User: The target is a bacterial acylphosphatase: MKAFFARVEGRVQGVGFRYSCLQKARALGLVGWVRNTPDGAVEVYAEGPEAALEELARWLHKGPLYAQVLNVEIRPMQPTATHHEFRIAY
The starting nanobody is: EVQLVESGGGLVQPGGSLTLSCAASGFTFSDKAMAWYRQAPGKKRELVAYIFTLGTTGYMKSVKGRFTISRDNAKNSVYLQMNSLRAEDTAVYYCAAWASGPGLDYWGQGTLVTVSS

Predicted complex (target, then binder):
Amino acid sequence: MKAFFARVEGRVQGVGFRYSCLQKARALGLVGWVRNTPDGAVEVYAEGPEAALEELARWLHKGPLYAQVLNVEIRPMQPTATHHEFRIAY
Amino acid sequence: EVQLVESGGGLVQPGGSLTLSCAASGFTFSDKAMAWYRQAPGKKRELVAYIFTLGTTGYMKSVKGRFTISRDNAKNSVYLQMNSLRAEDTAVYYCAAWASGPGLDYWGQGTLVTVSS
Repeated sequence: MKAFFARVEGRVQGVGFRYSCLQKARALGLVGWVRNTPDGAVEVYAEGPEAALEELARWLHKGPLYAQVLNVEIRPMQPTATHHEFRIAY
Repeated sequence: EVQLVESGGGLVQPGGSLTLSCAASGFTFSDKAMAWYRQAPGKKRELVAYIFTLGTTGYMKSVKGRFTISRDNAKNSVYLQMNSLRAEDTAVYYCAAWASGPGLDYWGQGTLVTVSS
């Protein structure tokens, strides 16, 4: 069990990013959350196996079709073990 | 005993290049995501680049296109190729292994990079 927090910058809000991230994370069996930030980024917290986290990280560098991802900053974290699903947070 | 030993730091002119190396021992290197961090005087330590076990990489915005992280699992080593160096790249550079579960991340002692005329 590993975890990371990611900040995704670029043209990433208003392009279905959160919904696509939710679907990708759930398909990978990850738990955590995704949200838009007031300054135009998307933030992601994910817990799960490293292979699934790596695949999510790879996806975050691309995003959905209409996104333009300029940067992904990933910070490793200790898993909290308090999440039981992946959800959109507000 | 876990050890991460950085090398390759030094003084270099702006526009120059350096290759940093980090030799790892005391853990299963191929199972760990690896990263380079840096800390300039009076600044917070910041993530420079990361590399996952299957080769996925990422970079902080200010170094993207200039720095390249790589790993060699046969040599238990991670590298940072730094090109087009600028004065703002002056820092102590740290190799790190990202822990999983309840353990702490492993850190090296750091190697100083000074970019100056």
Where do they meet?

Expert: All structures and outcomes here are computed predictions rather than measurements. With each chain numbered sequentially, not by an antibody scheme, binder CDR2 lies against target helix residues Glu54, Ala57, Arg58 and His61. Binder Tyr50 and CDR3 residue Trp98 both rest on Ile74 in a target strand.

User: Taking the best binder so far as the parent each time, is p.Tyr50Trp/p.Phe52Asn predicted to improve or worsen binding?

Expert: It is predicted to worsen it, so the parent stays. Binder Tyr50 hydrogen-bonds to target His61, while Phe52 covers target Glu54 and Ala57. The mutant cannot be placed reliably; losing the hydroxyl or the phenyl packing may be responsible.

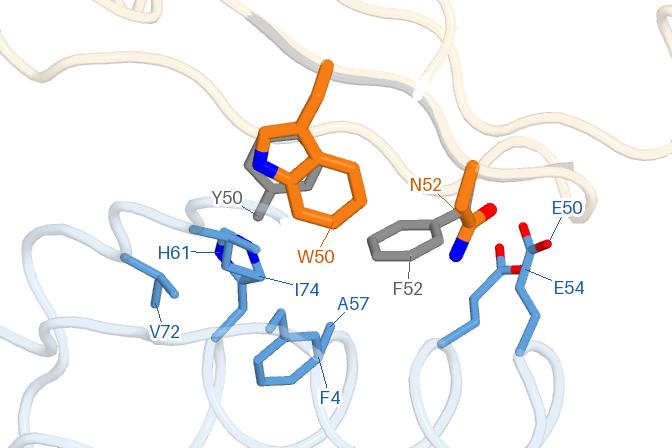
Mutations p.Tyr50Trp/p.Phe52Asn on the parent's pose near target Glu54, His61 and Ile74, with old side chains gray, new ones orange and target residues blue. These views use one predicted model apiece and draw its polar contacts as dashes; the discussion ignores those that don't recur across predictions.

User: Does p.Asp31Lys/p.Thr53Tyr/p.Gly55Asn raise, lower or preserve modelled binding?

Expert: It roughly preserves modelled binding and is not adopted. Binder Tyr53 lies against target Glu50 and Ala51, bonding to the latter's backbone, where threonine made only glancing contact. Binder Asn55 keeps glycine's backbone bond to target Glu54, and position 31 stays peripheral. Added contacts need not bring a gain.

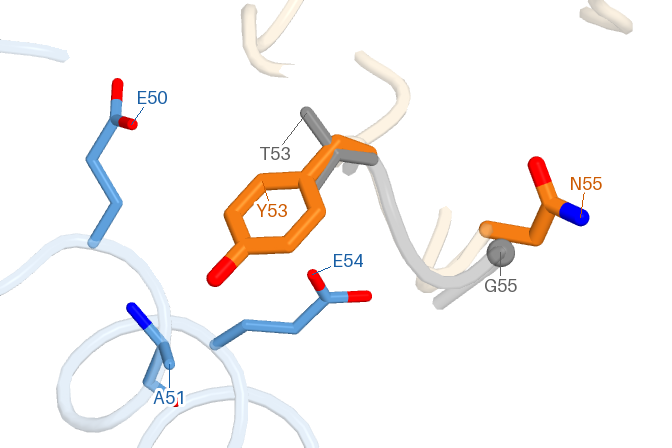
Mutations p.Thr53Tyr/p.Gly55Asn beside target Glu50, Ala51 and Glu54.

User: Would p.Ala33Ser/p.Phe52Leu/p.Ala99Gly be worth keeping?

Expert: Yes, predicted binding improves greatly, and this becomes the parent. The pose shifts: binder Leu52 contacts target Glu54 and Ile74, where phenylalanine met Glu54 and Ala57. Binder Tyr50 gains a hydrogen bond to the target's Val72 backbone, and Thr53 one to target Glu50, although binder Lys61 loses its salt bridge to target Glu9. The new Ser33 and Gly99 only graze the target. Smaller side chains at 52 and 99 may let the loops settle better, but no mutation is isolated.

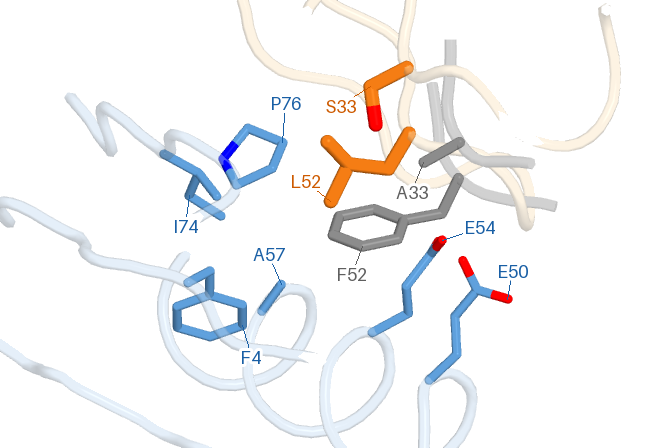
Mutations p.Ala33Ser/p.Phe52Leu with target Glu54, Ile74 and Pro76.

User: Does p.Leu54His/p.Tyr59Gly give better predicted affinity than the parent?

Expert: No, far poorer predicted affinity, with no dependable pose. Binder Leu54 nestles against target Glu50, Ala51 and Glu54, where histidine may fit badly. Binder Tyr59 only skims target Asn71, but glycine there could loosen the nanobody's own structure.

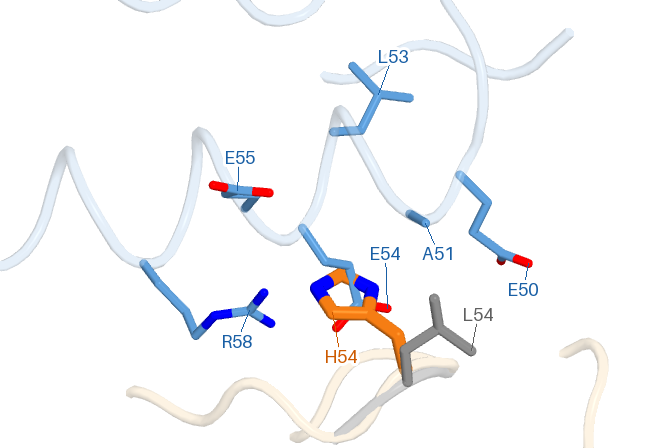
Mutation p.Leu54His on the parent's pose near target Glu50, Ala51 and Glu54.

User: Does p.Thr53Ser/p.Pro102Ser improve or worsen computed binding?

Expert: Computed binding worsens. Binder residue 53 keeps its bond to target Glu50 and its backbone bond to target Glu54, but here loses the side-chain bond to Glu54. Binder Gly101 gains a backbone bond to target Pro76. Position 102 has no lasting contact either way, though removing proline may loosen CDR3. The contacts leave the cause unclear.

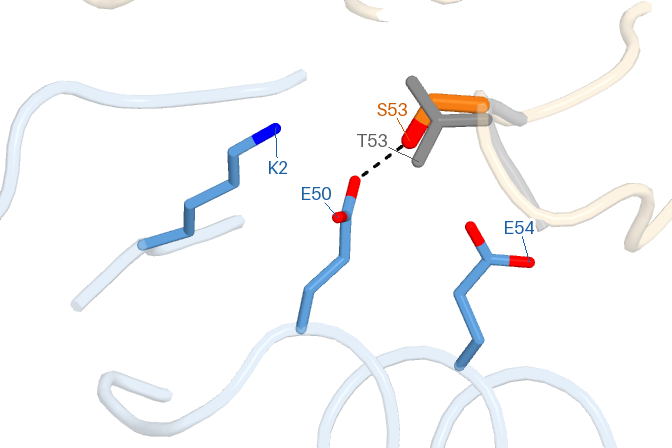
Mutation p.Thr53Ser with target Lys2, Glu50 and Glu54.

User: Is p.Asp31Trp/p.Tyr50Trp expected to raise, lower or preserve binding?

Expert: It is expected to lower it sharply, and no reliable pose emerges. Binder Asp31 only brushes target Lys2, whereas Tyr50 bonds to both target His61 and the Val72 backbone. Tryptophan, bulkier and lacking the hydroxyl, probably cannot reproduce that arrangement.

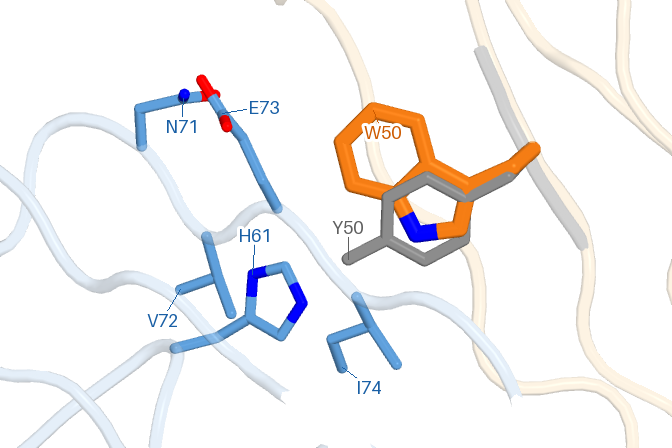
Mutation p.Tyr50Trp on the parent's pose near target His61, Val72 and Ile74.

User: Would p.Tyr50Ala/p.Gly101Ala be worth adopting?

Expert: No, predicted binding declines steeply, and the placement is uncertain. Alanine at binder position 50 removes both the bonding hydroxyl and the ring covering target Ile74. That plausibly matters more than changing binder Gly101, which lightly touches target Arg75 and Pro76.

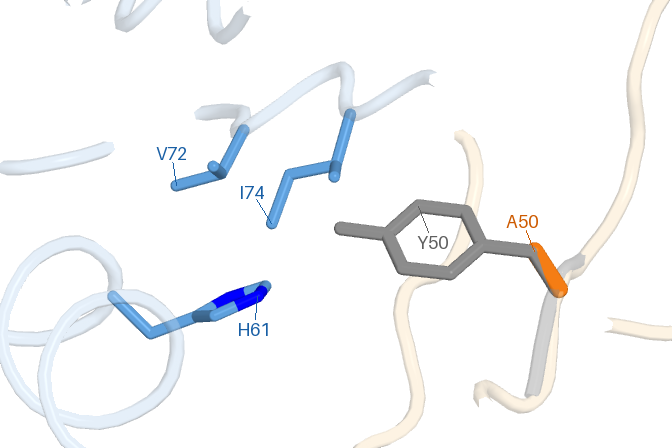
Mutation p.Tyr50Ala on the parent's pose near target His61, Val72 and Ile74.

User: Does p.Leu52His/p.Gly99His/p.Ser100Gln beat the parent's modelled affinity?

Expert: No, modelled affinity is much poorer, in a different pose. Binder residue 52 leaves target Glu54 and Ile74 for Pro76, Met77 and Gln78, and binder His99 meets target Phe5. Binder residue 100 loses its backbone pairing with target Gln78. Polar histidine may suit leucine's former niche poorly.

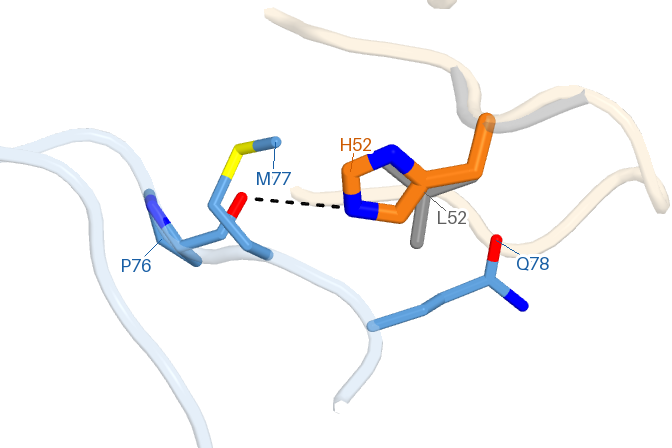
Mutation p.Leu52His near target Pro76, Met77 and Gln78, with the parent overlaid on the mutant's pose.

User: Should p.Ser33Val/p.Trp98Tyr/p.Pro102Arg improve or worsen predicted binding?

Expert: It worsens predicted binding greatly. Binder Trp98 spans target Ile74, Arg75 and Pro76, but tyrosine covers only Pro76, and binder Leu52 also loses target Ile74. Binder Val33 gains packing against target Pro76, while Arg102 grazes target Gln78. The broad indole ring may be needed to cover this strand.

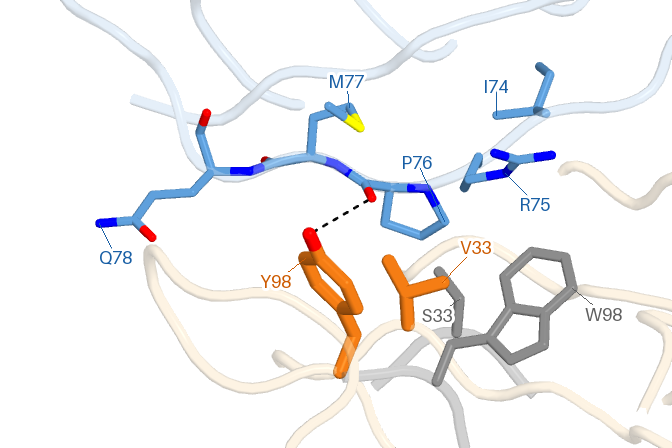
Mutations p.Ser33Val/p.Trp98Tyr with target Ile74, Arg75 and Pro76.

User: Does p.Trp98Tyr/p.Ser100Thr/p.Asp105Arg raise, lower or preserve computed binding?

Expert: It lowers computed binding severely, leaving no trustworthy pose. Besides shrinking the ring at 98, it adds a branch where binder Ser100 pairs with the target's Gln78 backbone. It also reverses the charge of binder Asp105, probably turning a salt bridge with target Arg75 into repulsion.

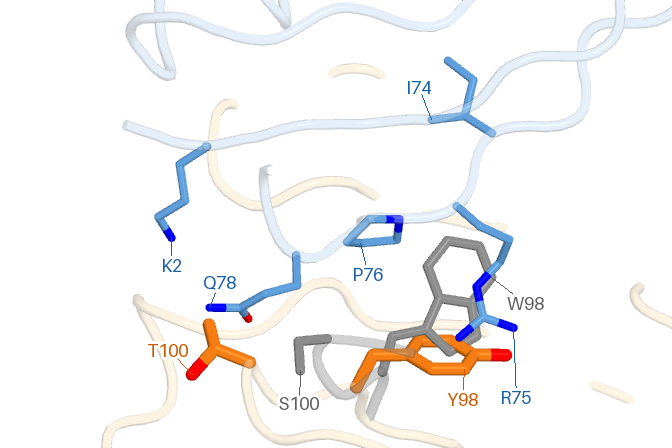
Mutations p.Trp98Tyr/p.Ser100Thr on the parent's pose near target Ile74, Pro76 and Gln78.

User: Is p.Thr53Ser/p.Gly101Trp worth keeping?

Expert: Yes, predicted binding improves, making this the parent. Where glycine hardly engaged, binder Trp101 pairs its backbone with target Pro76 and Gln78 and lies against Met77. Binder Ser100 adds packing on target Pro76 and Met77, and Ser53 retains threonine's bonds to target Glu50 and Glu54. Since p.Thr53Ser also appears in an earlier, poorer mutant, tryptophan's nonpolar contact is a plausible contributor, but neither mutation is tested alone.

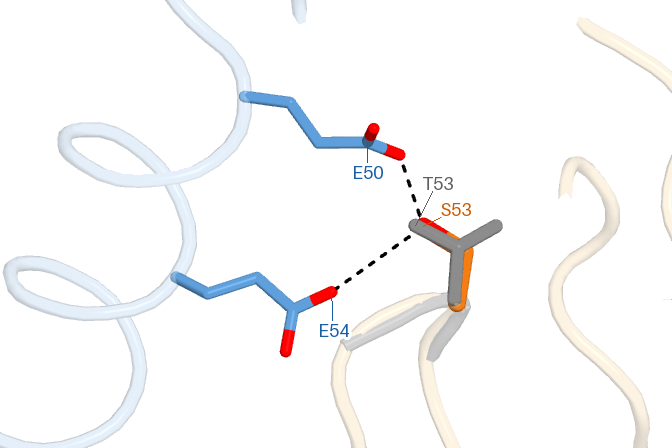
Mutation p.Thr53Ser beside target Glu50 and Glu54.

User: Does p.Ser53Gly/p.Leu54Tyr/p.Gly58Asp give better expected affinity than this parent?

Expert: No, expected affinity is far poorer, and the pose is unresolved. Glycine removes the binder hydroxyl that bonds to target Glu50 and Glu54, and tyrosine may crowd leucine's place on the helix. Binder Asp58 adds charge where glycine just reached target His61.

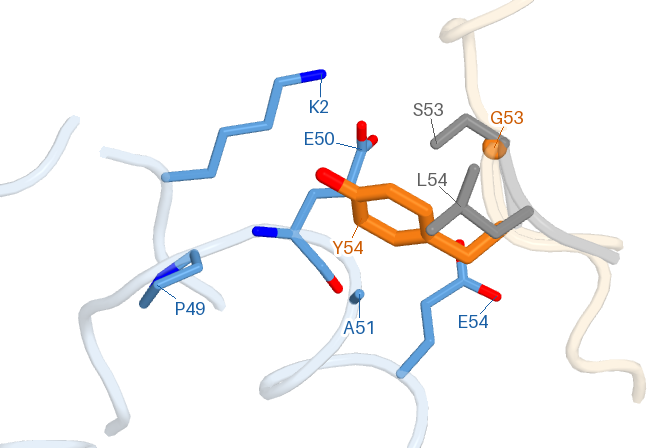
Mutations p.Ser53Gly/p.Leu54Tyr on the parent's pose near target Glu50, Ala51 and Glu54.

User: Does p.Thr56Arg/p.Gly58Leu improve or worsen modelled binding?

Expert: Modelled binding worsens sharply, without a convincing pose. Binder Thr56 hydrogen-bonds to target Glu54 and Arg58 and sits against Ala57. A long, positive arginine could crowd that spot and repel target Arg58, while leucine adds bulk near target His61.

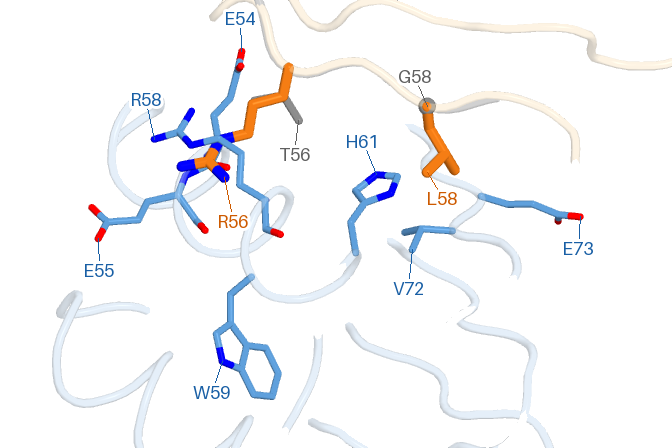
Mutations p.Thr56Arg/p.Gly58Leu on the parent's pose near target Glu54, Arg58 and His61.

User: Is p.Gly55Tyr/p.Thr57Leu/p.Ser100Val predicted to raise, lower or preserve binding?

Expert: It is predicted to lower it greatly, with no settled placement. Binder Gly55 and Thr57 bond through their backbones to target Glu54 and His61 respectively, and binder Ser100 fits against target Pro76 through Gln78. Larger side chains might disturb these close approaches, but the contacts identify no culprit.

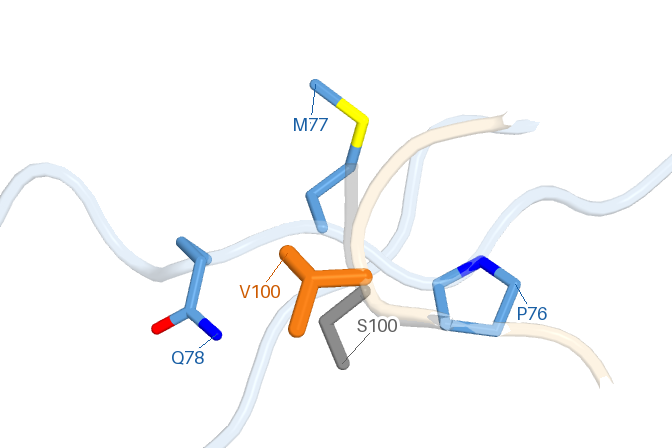
Mutation p.Ser100Val on the parent's pose near target Pro76, Met77 and Gln78.

User: Would p.Leu54Asn/p.Thr57Lys/p.Ser100Phe be worth carrying forward?

Expert: No, computed binding falls steeply. The binder sits differently, with Asn54 grazing target Pro38 instead of covering the helix. Binder residues 57 and 100 lose their holds on target His61 and Pro76 through Gln78. Disturbing both loops together may undo the original fit.

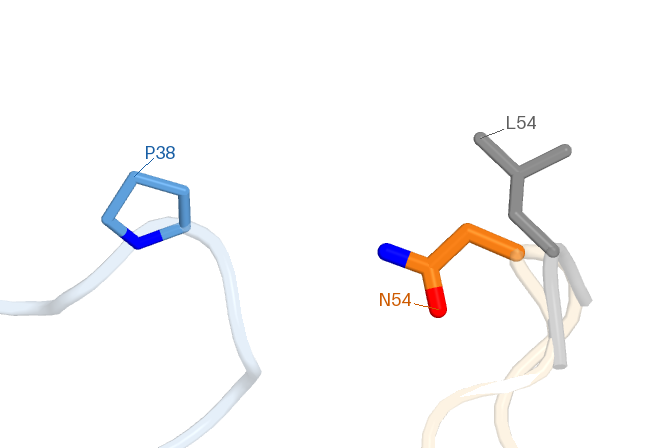
Mutation p.Leu54Asn near target Pro38, with the parent overlaid on the mutant's pose.

User: Does p.Tyr50Leu/p.Trp98Ile/p.Gly99Trp offer better predicted affinity than the parent?

Expert: No, much poorer predicted affinity, and no reliable placement. Both binder rings on target Ile74 disappear, along with Tyr50's hydroxyl, while tryptophan adds bulk where Gly99 skimmed target Pro76. Hydrophobic character alone seems insufficient here.

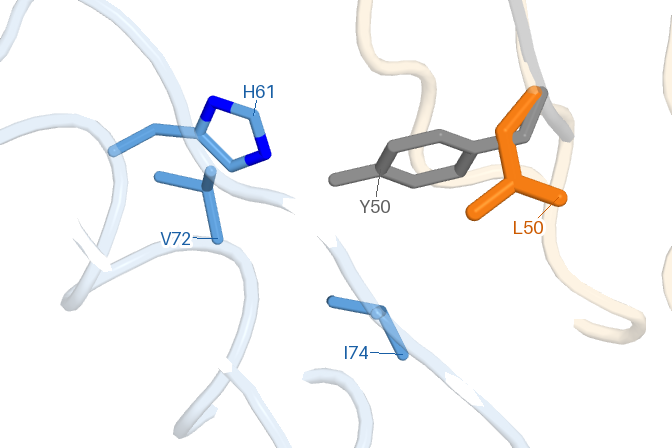
Mutation p.Tyr50Leu on the parent's pose near target His61, Val72 and Ile74.

User: Is p.Tyr50Val/p.Leu54Lys/p.Trp101Ile expected to improve or worsen binding?

Expert: It is expected to worsen it greatly. In a changed pose, binder Val50 and Ile101 merely brush target Leu70 and Arg11 respectively, and binder Lys54 has no stable partner. Their former contacts around target Ile74, Met77 and Glu54 are gone, suggesting too many anchors are removed together.

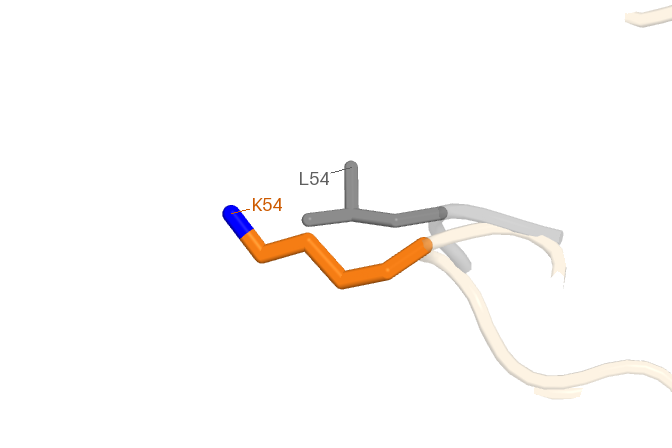
Mutation p.Leu54Lys, with the parent overlaid on the mutant's pose.

User: Does p.Ser33Pro/p.Leu54Arg/p.Trp101Gly raise, lower or preserve modelled binding?

Expert: It lowers modelled binding severely, and the pose is uncertain. Glycine removes the binder ring on target Met77, and arginine may not reproduce leucine's fit against target Glu50 and Glu54 despite its complementary charge. Proline could strain the binder backbone at 33, where serine scarcely reaches target Pro76.

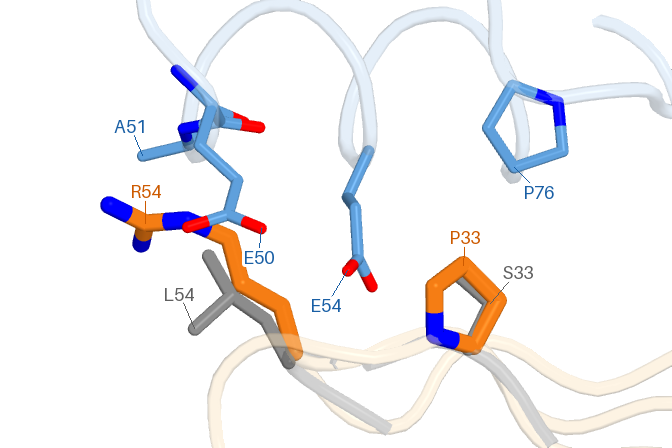
Mutations p.Ser33Pro/p.Leu54Arg on the parent's pose near target Glu50, Glu54 and Pro76.

User: Would p.Gly58Thr/p.Gly99Glu be worth keeping?

Expert: No, predicted binding declines greatly. Binder Thr58 gains a hydrogen bond and packing with target His61, while binder Glu99 stays marginal. However, binder Tyr50, Leu52 and Trp101 lose contacts with target Val72, Ile74 and Gln78 respectively. Filling the space at these glycines may displace neighbouring anchors.

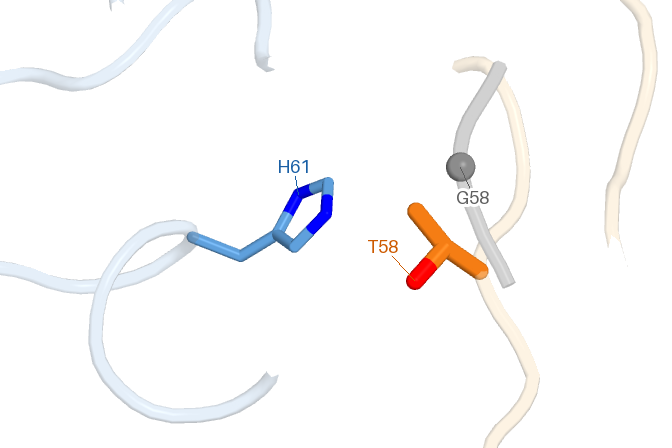
Mutation p.Gly58Thr beside target His61.

User: Which design is best overall?

Expert: The one carrying p.Ala33Ser/p.Phe52Leu/p.Thr53Ser/p.Ala99Gly/p.Gly101Trp, with a confidently modelled interface and far better predicted binding than the start: EVQLVESGGGLVQPGGSLTLSCAASGFTFSDKSMAWYRQAPGKKRELVAYILSLGTTGYMKSVKGRFTISRDNAKNSVYLQMNSLRAEDTAVYYCAAWGSWPGLDYWGQGTLVTVSS

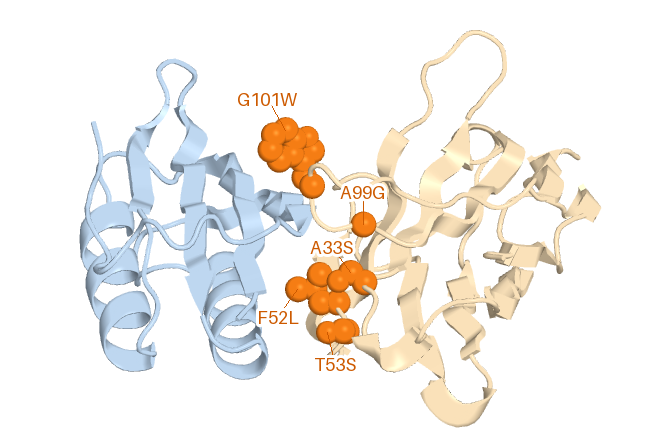
The final complex, with target pale blue, binder pale orange and side chains differing from the start as orange spheres.

User: What does this target want from a binder?

Expert: The predictions favor a compact CDR2 whose backbone at 53 through 56 hydrogen-bonds to target Glu54. They favor small hydroxyl side chains at binder 53 and 56, reaching target Glu50, Glu54 and Arg58, with leucines at 52 and 54 for packing. Binder Tyr50 links target His61, Val72 and Ile74. In CDR3, Trp98 covers target Ile74 and Pro76, while Trp101 lies on target Met77 and pairs with the neighbouring backbone.

They disfavor replacing binder Tyr50 or Trp98, putting polar, charged or aromatic residues at binder 54, and enlarging binder Gly58, Gly99 or Ser100. Every mutant combines mutations, so each of these preferences remains an inference.